# Mutating a nanobody against a TNase-like protein

## The starting design and how it sits

The starting design is a 119-residue nanobody directed at a TNase-like domain-containing protein from Rhodobacterales, possibly just one domain of it. All structures and binding outcomes here come from computation, and none has been measured.

Target sequence: MNWRGHAEIKPDSGVGSRETDGRVTHVRDGDTIEVGGRAIRLAALDCAETGTVAGDSATRRMKSLVGGKRVTCSLSGERSYDRWLGSCRLAGGRDIANILLGEGLCTRWR

Starting nanobody: QVKLQESGGGLVQPGESLTLSCAVSVRTLSSYRMGWYRQAPGKQREMVASIISPRHINYLDSVKGRFTVSRDNTKNTVKLQMNSLKPEDTAIYYCNAKYFGISGIEEYWGQGTQVTVSS

Folding the sequences together gives this model.
């Protein structure tokens, strides 16, 4: 039996994290959304650039999936330019990045 | 109407290779996310590989390194090169096309082609 306990909280290793809930106010592209005006880069996703067929497909899917909806995000406390790194889930608990990965629209970031 | 036709299945020995091909009746193949799925007897259908662009390709972990998916948007074909085949790869293999439009998702399936790897 292999357990990965998610209920334990360990001291931060110099980078804080927290959950936040908010409405998606904008979809920049297939891996970057704005929640309450804050830009969040979904760390698990590597999507094609907007302006390519693949990138536009991923962006359209993200817009239809999350546009205007409330999401819950776990932010790492790290910033990349104007974006916070994190992961977000829909109200039903489904991880947004995993949805796009399962649909083959993007690849997992390494 | 989008139609998909698989070919290239057959009976092979362990360690051998097969190339599956999928002919797709569309005007613009590049607009579609293409994929290969398989279903073995008594098991659920599973995605084996997906390709939306040459740089955005996904593989099932158990086939990574052995299988290669590719697409030719000018010939409207998608191929699955299957190397180092194992008995556990025995299944019906299906070609799949998805289009993620503004107003909804369109999904299309081929009829499937049997791949049998003798044990």
């Amino acid at each position: 039996m292999n357990w990965r306990g998610h209920a334990e909280i360990k001291p931060d290793s110099g980078v804080g994290s927290r959950e936040t809930d908010g409405r998606v106010t904008h979809v920049r592209d297939g891996d970057t959304i704005e929640v309450g005006g804050r830009a969040i880069r979904l760390a698990a996703l590597d999507c094609a650039e907007t302006g390519t067929v693949a990138g536009d497909s991923a962006t359209r899917r993200m817009k239809s999936l999350v546009g205007g909806k409330r999401v819950t995000c776990s932010l790492s406390g790290e910033r990349s330019y104007d974006r916070w790194l994190g992961s977000c889930r829909l109200a039903g608990g489904r991880d947004i990045a995993n949805i796009l990965l399962g649909e083959g629209l993007c690849t997992r970031w390494r | 109407q989008v139609k998909l036709q698989e070919s290239g299945g057959g009976l092979v020995q362990p360690g051998e290779s097969l190339t599956l091909s999928c002919a797709v009746s569309v005007r613009t193949l590049s607009s579609y996310r293409m994929g290969w799925y398989r279903q073995a007897p008594g098991k659920q259908r599973e995605m084996v590989a997906s390709i939306i662009s040459p740089r955005h390709i996904n593989y099932l972990d158990s086939v990574k390194g052995r299988f290669t998916v590719s697409r030719d948007n000018t010939k409207n074909t998608v191929k699955l090169q299957m190397n180092s085949l194992k008995p556990e790869d025995t299944a019906i293999y299906y070609c799949n096309a998805k289009y993620f439009g503004i107003s909804g998702i369109e999904e299309y399936w081929g009829q499937g082609t049997q791949v049998t790897v003798s044990s």

Residues are numbered sequentially along each chain, without an antibody numbering scheme.

The nanobody's CDR1 residue Arg33 lies against target Gly104 and hydrogen-bonds to the backbone of Glu103. In CDR2, Ile52 rests on target Ala54 and Leu105, His56 meets target Cys47, Ala48 and Thr107, and Asn58 hydrogen-bonds to the backbone of target Cys106. From CDR3, Phe100 lies across target Arg61, Glu103 and Leu105.

Each candidate is built on, and compared with, the best design so far, called the working design.

## F100G

With F100G, the candidate ranks far worse. Besides its ring contacts, binder Phe100 makes a backbone hydrogen bond to target Arg60. Glycine could still offer that bond, yet no reliable pose emerges, which suggests that the side chain is needed to anchor CDR3.

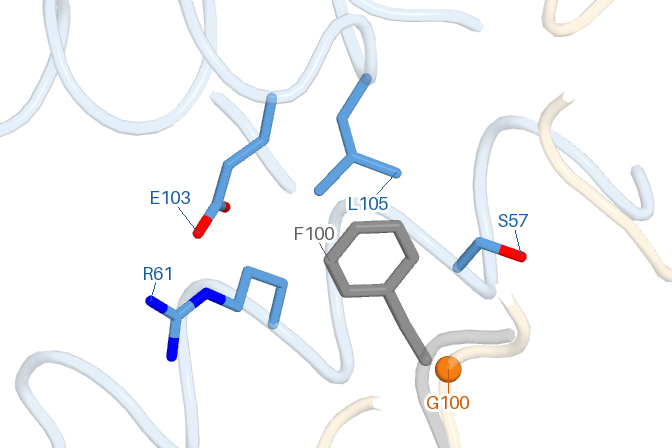
F100G overlaid on the earlier pose, with the old side chain gray, the new residue orange, and target Ser57, Arg61, Glu103 and Leu105 blue. Dashes in these pictures mark polar contacts in a single prediction; the text follows the consensus of the predictions, so the two can differ.

## R33L/F100Y

R33L/F100Y gives a far better predicted binder. Leu33 gives up arginine's hydrogen bond but covers target Leu105 as well as Gly104, a natural hydrophobic pairing. Tyr100 keeps the backbone bond to target Arg60, lies against Ser57, Arg61 and Leu105, and adds a hydrogen bond to Glu103, plausibly through its hydroxyl. Elsewhere, binder Met47 reaches target Glu103, while binder Ile52 leaves Leu105. Either mutation could drive the gain, and both enter the working design.

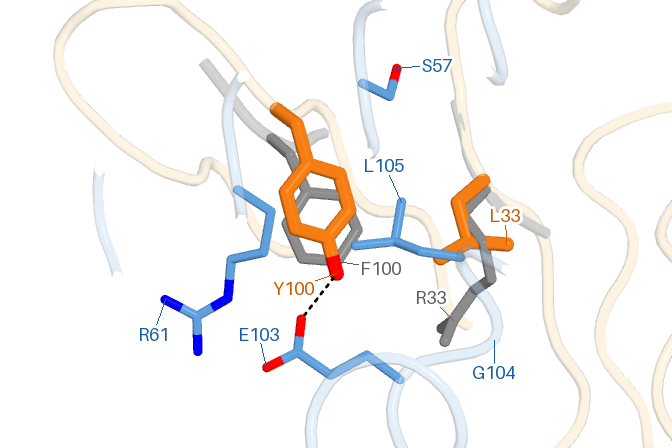
R33L and F100Y with target Ser57, Arg61, Glu103, Gly104 and Leu105.

## S53R/I57L

The S53R/I57L candidate ranks far worse. Binder Ser53 only grazes target Ala54, as binder Ile57 does Thr107, so those contacts hardly explain why the model can no longer place the nanobody confidently. Arginine may be too bulky, or CDR2 may change shape.

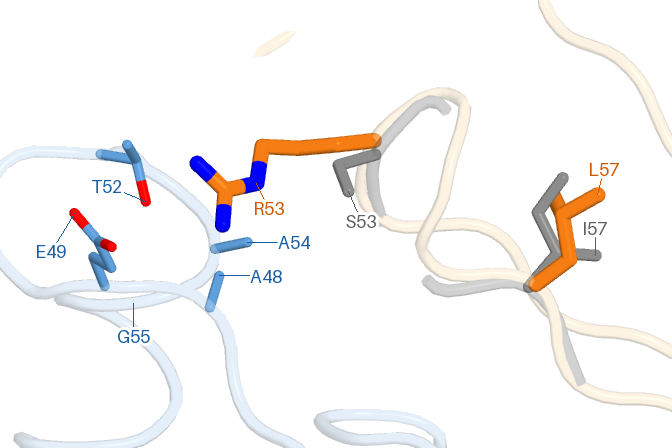
S53R/I57L laid onto the earlier pose, near target Ala48, Glu49, Thr52, Ala54 and Gly55.

## S31R/L33G/S50R/Y100N

Together, S31R/L33G/S50R/Y100N make a far poorer predicted binder, with no dependable pose. The binder loses both the leucine and the ring that cover target Leu105, while long arginines replace serines at the fringes of target Val53 and Gly104. Lost packing and added crowding are both plausible causes.

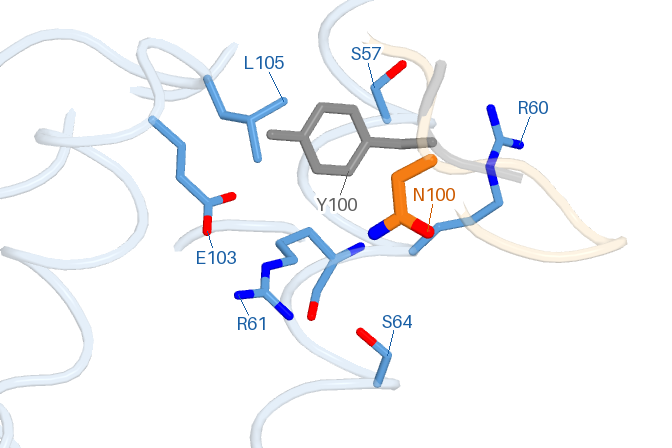
Y100N on the earlier pose, among target Ser57, Arg60, Arg61, Ser64, Glu103 and Leu105.

## H56V

H56V ranks better. In the working design, His56 hydrogen-bonds to the backbones of target Asp46 and Ala48 and touches Cys47, Ala48, Cys106 and Thr107. Valine keeps only the Cys106 contact, and binder Met47 also parts from target Glu103.

These losses do not explain the improvement. Perhaps a compact, nonpolar side chain fits more easily, since burying a polar group costs hydration that its hydrogen bonds may not repay. Val56 is carried forward.

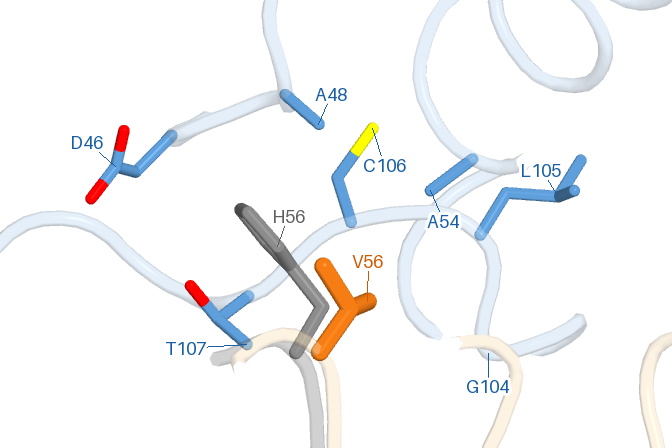
H56V beside target Asp46, Ala48 and Leu105 through Thr107.

## L33V/S53R/G101P/I102W

With L33V/S53R/G101P/I102W, the design ranks far worse and its placement becomes uncertain. Valine shortens the binder's reach toward target Gly104 and Leu105, and Arg53 again adds bulk near target Ala54. Beside target Arg60, proline restricts the CDR3 backbone and tryptophan needs more room than isoleucine. No single mutation can be blamed.

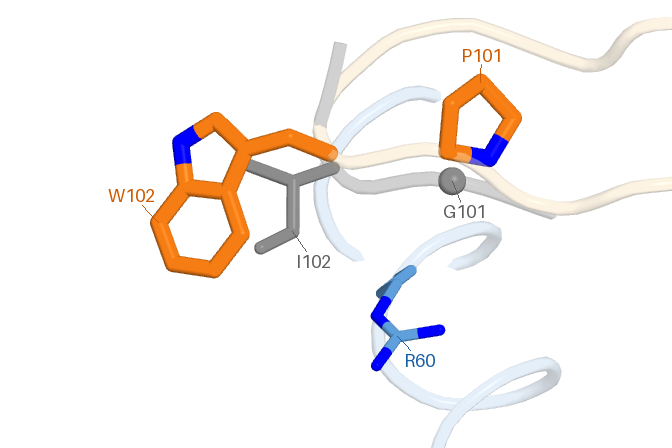
G101P and I102W superimposed on the earlier pose, next to target Arg60.

## L33F/I52Y

L33F/I52Y yields a far poorer predicted binder. Binder Leu33 sits on target Gly104 and Leu105, and binder Ile52 on nearby Ala54. With rings at both positions, no convincing complex forms. One ring may fit badly, or the two may compete for space.

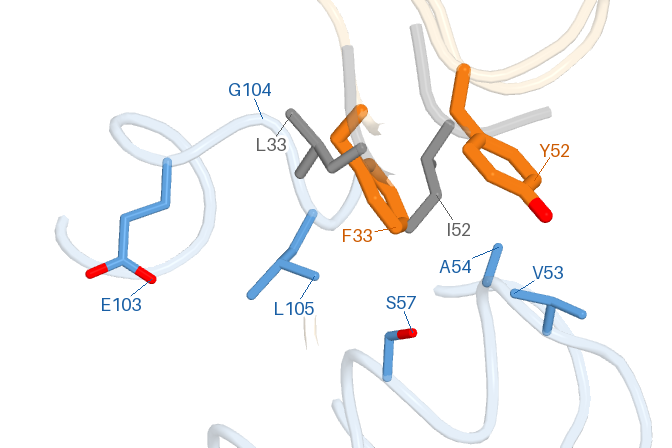
L33F/I52Y with target Val53, Ala54, Ser57 and Glu103 through Leu105.

## V56Q

On its own, V56Q ranks far worse. Glutamine trades valine's contact with target Cys106 for packing against Ala48 and hydrogen bonds to the backbones of Asp46 and Thr107. As with histidine, polar bonds here accompany a poorer result than valine gives. The cost of burying and immobilizing a flexible amide may outweigh them.

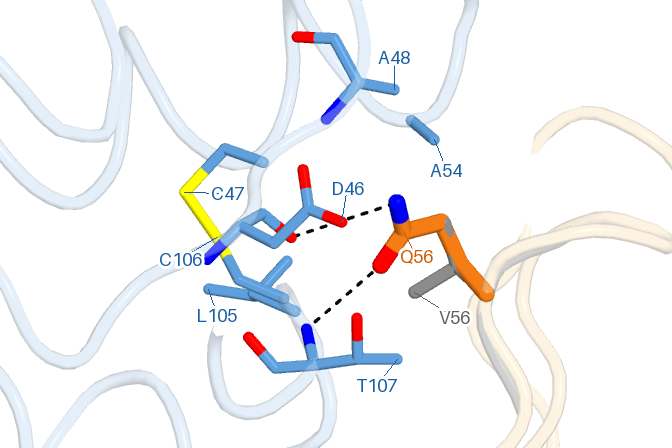
V56Q between target Asp46 to Ala48 and Leu105 to Thr107.

## S30Q/I57R

The candidate carrying S30Q/I57R is a far poorer predicted binder. Gln30 rests on target Val53, which serine only brushed, and Arg57 remains as marginal to target Thr107 as isoleucine was. The contacts leave the drop unexplained, although losing the branched isoleucine might unsettle CDR2.

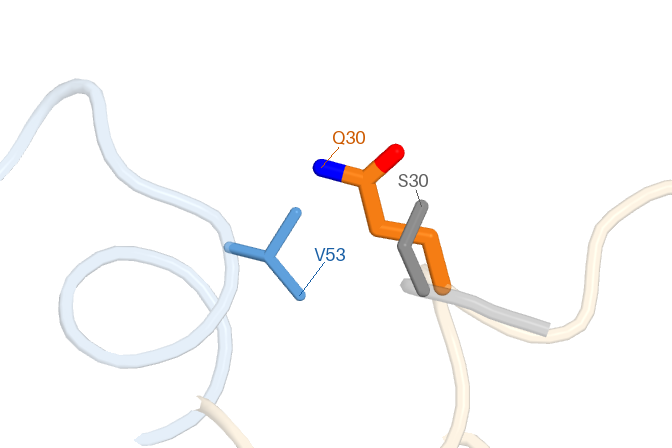
S30Q next to target Val53.

## R55S/V56L

R55S/V56L ranks far worse. Ser55 loses arginine's faint contact with target Thr107, while Leu56 spreads from target Cys106 onto Leu105 and Thr107. Meanwhile, binder Asn58 loses its hydrogen bond to the Cys106 backbone. The larger leucine may displace that bond, though R55S could also contribute.

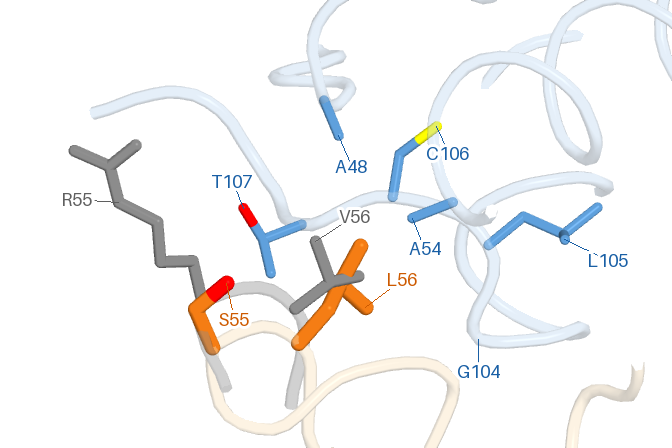
R55S/V56L with target Ala48, Ala54 and Gly104 through Thr107.

## I52L/V56G/I102D/S103G

A far poorer predicted binder results from I52L/V56G/I102D/S103G, which has no well-defined pose. The mutations reshape the side chain on target Ala54, remove the one on Cys106, and put a short acid where isoleucine met Arg60. Binder Ser103 had no lasting contact to lose, but the new glycines may loosen both loops.

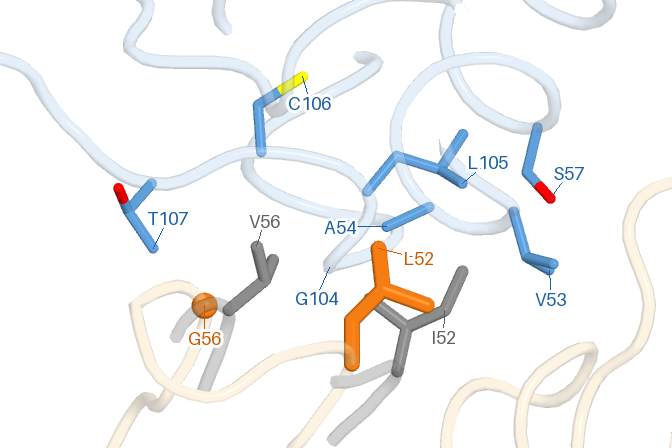
I52L and V56G with target Val53, Ala54, Ser57 and Gly104 through Thr107.

## S31D/Y100F

With S31D/Y100F, the candidate ranks far worse. Asp31, like serine, only skims target Val53. Phe100 retains the backbone bond to target Arg60 and touches Arg61, Glu103 and Leu105, but loses tyrosine's hydrogen bond to Glu103 and its contact with Ser57. The missing hydroxyl is the likelier cause, although the new charge at binder position 31 cannot be excluded.

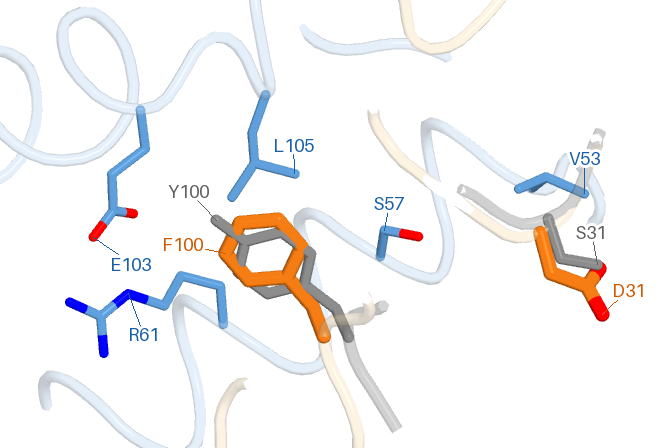
S31D/Y100F with target Val53, Ser57, Arg61, Glu103 and Leu105.

## S31N/I52F/G101Q/I102E

S31N/I52F/G101Q/I102E produces a better predicted binder. Where Ile52 touched only target Ala54, Phe52 covers Val53, Ala54, Ser57 and Leu105, a largely nonpolar patch well suited to a ring. Binder Asn58 also gains contact with target Thr107.

Asn31 and Gln101 stay peripheral, near target Val53 and Arg60 respectively. Glu102 lies against Arg60 as isoleucine did, now with a complementary charge. Phe52 is the most visible change, but its share of the gain is not isolated. All four mutations join the working design.

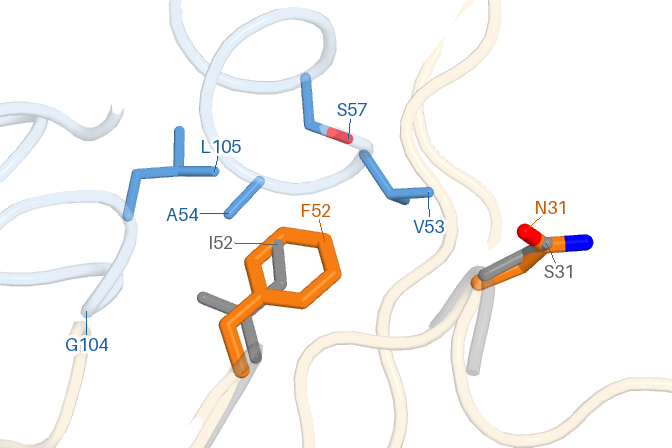
I52F and S31N with target Val53, Ala54, Ser57, Gly104 and Leu105.

## N58W

N58W ranks far worse. Asparagine hydrogen-bonds to the backbone of target Cys106 and rests on Thr107, whereas tryptophan makes only glancing contact with Leu101 and Gly104. Binder Val56 also loses Cys106, and binder Tyr100 loses its bond to target Glu103. The bulky ring appears to disturb the interface well beyond its own position.

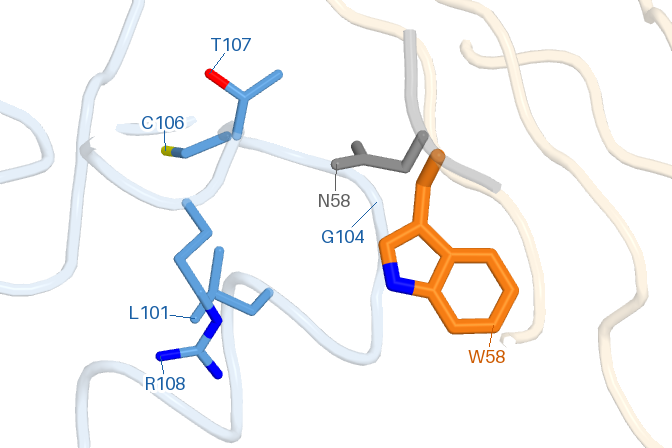
N58W near target Leu101, Gly104, Cys106, Thr107 and Arg108.

## S50Y/N58R/K98E/Y100W

The combination S50Y/N58R/K98E/Y100W is a far poorer predicted binder and finds no trustworthy pose. It replaces both Asn58 and Tyr100, the binder's hydrogen-bond partners for target Cys106 and Glu103. It also adds a ring near target Gly104 and swaps lysine for an acid near the acidic Glu103. Any of these could be costly.

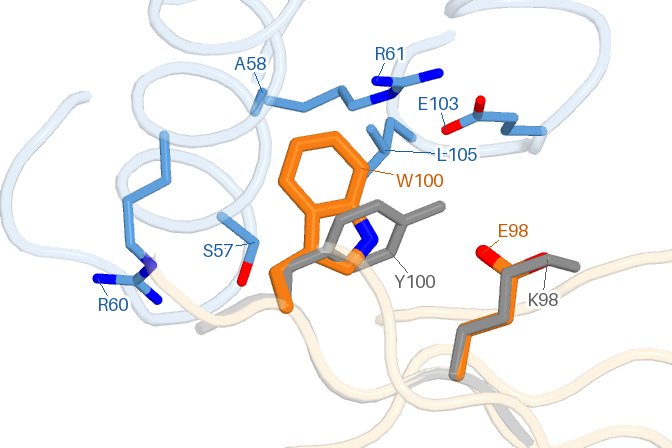
K98E and Y100W placed on the earlier pose, with target Ser57, Ala58, Arg60, Arg61, Glu103 and Leu105.

## S30E

S30E ranks about the same and is not carried forward. Glutamate settles against target Val53, which serine scarcely reached, so extra contact at this edge seems to be worth little. Glutamine made the same contact in S30Q/I57R, hinting that I57R caused that earlier drop.

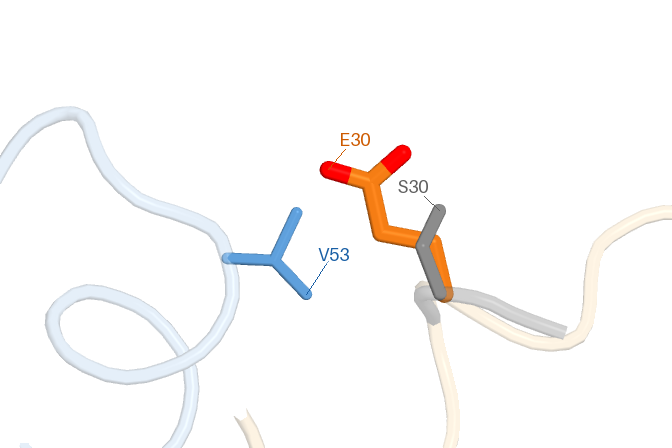
S30E beside target Val53.

## L33Y/E102I

With L33Y/E102I, the design ranks far worse, and the model settles on no clear pose. Isoleucine replaces the glutamate against target Arg60, but earlier working designs tolerated it there. Suspicion therefore falls on Tyr33, which may be too large for leucine's place on target Gly104 and Leu105.

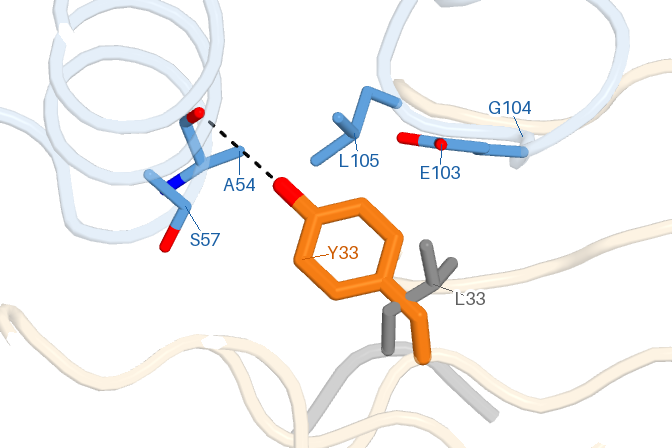
L33Y with target Ala54, Ser57, Glu103, Gly104 and Leu105.

## The final design

The best design overall carries S31N/R33L/I52F/H56V/F100Y/G101Q/I102E. It ranks far better than the start, and its interface is predicted with confidence.

Final nanobody: QVKLQESGGGLVQPGESLTLSCAVSVRTLSNYLMGWYRQAPGKQREMVASIFSPRVINYLDSVKGRFTVSRDNTKNTVKLQMNSLKPEDTAIYYCNAKYYQESGIEEYWGQGTQVTVSS

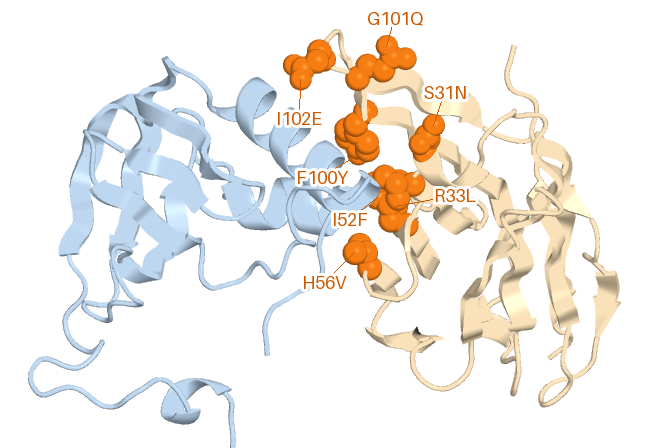
The whole final complex, with the target pale blue, the binder pale orange, and side chains that differ from the start as orange spheres.

## What this target wants from a binder

The predictions favor close nonpolar coverage of target Leu105 and its surroundings, shared by binder positions 33, 52 and 100. Leucine suits position 33, over target Gly104 and Leu105. Phenylalanine at 52 extends the coverage to target Val53, Ala54 and Ser57. Tyrosine at 100 combines ring packing with a hydrogen bond to target Glu103 and a backbone bond to Arg60. These preferences come largely from mutations made in groups.

At target Cys106, single mutations give firmer evidence: compact valine is favored at binder position 56, and asparagine at 58 supplies a bond to the target backbone. Binder Glu102 and Ile105 complete the interface against target Arg60 and Arg61 respectively, though their individual value is untested.

The predictions argue against removing the ring at binder position 100, placing histidine or glutamine at 56, or putting tryptophan at 58. Rings or smaller residues at 33, arginine at 53 and replacements of Ile57 also deserve caution, though each appears only alongside other mutations. Added contact is most promising when it leaves the bonds to target Glu103 and Cys106 intact.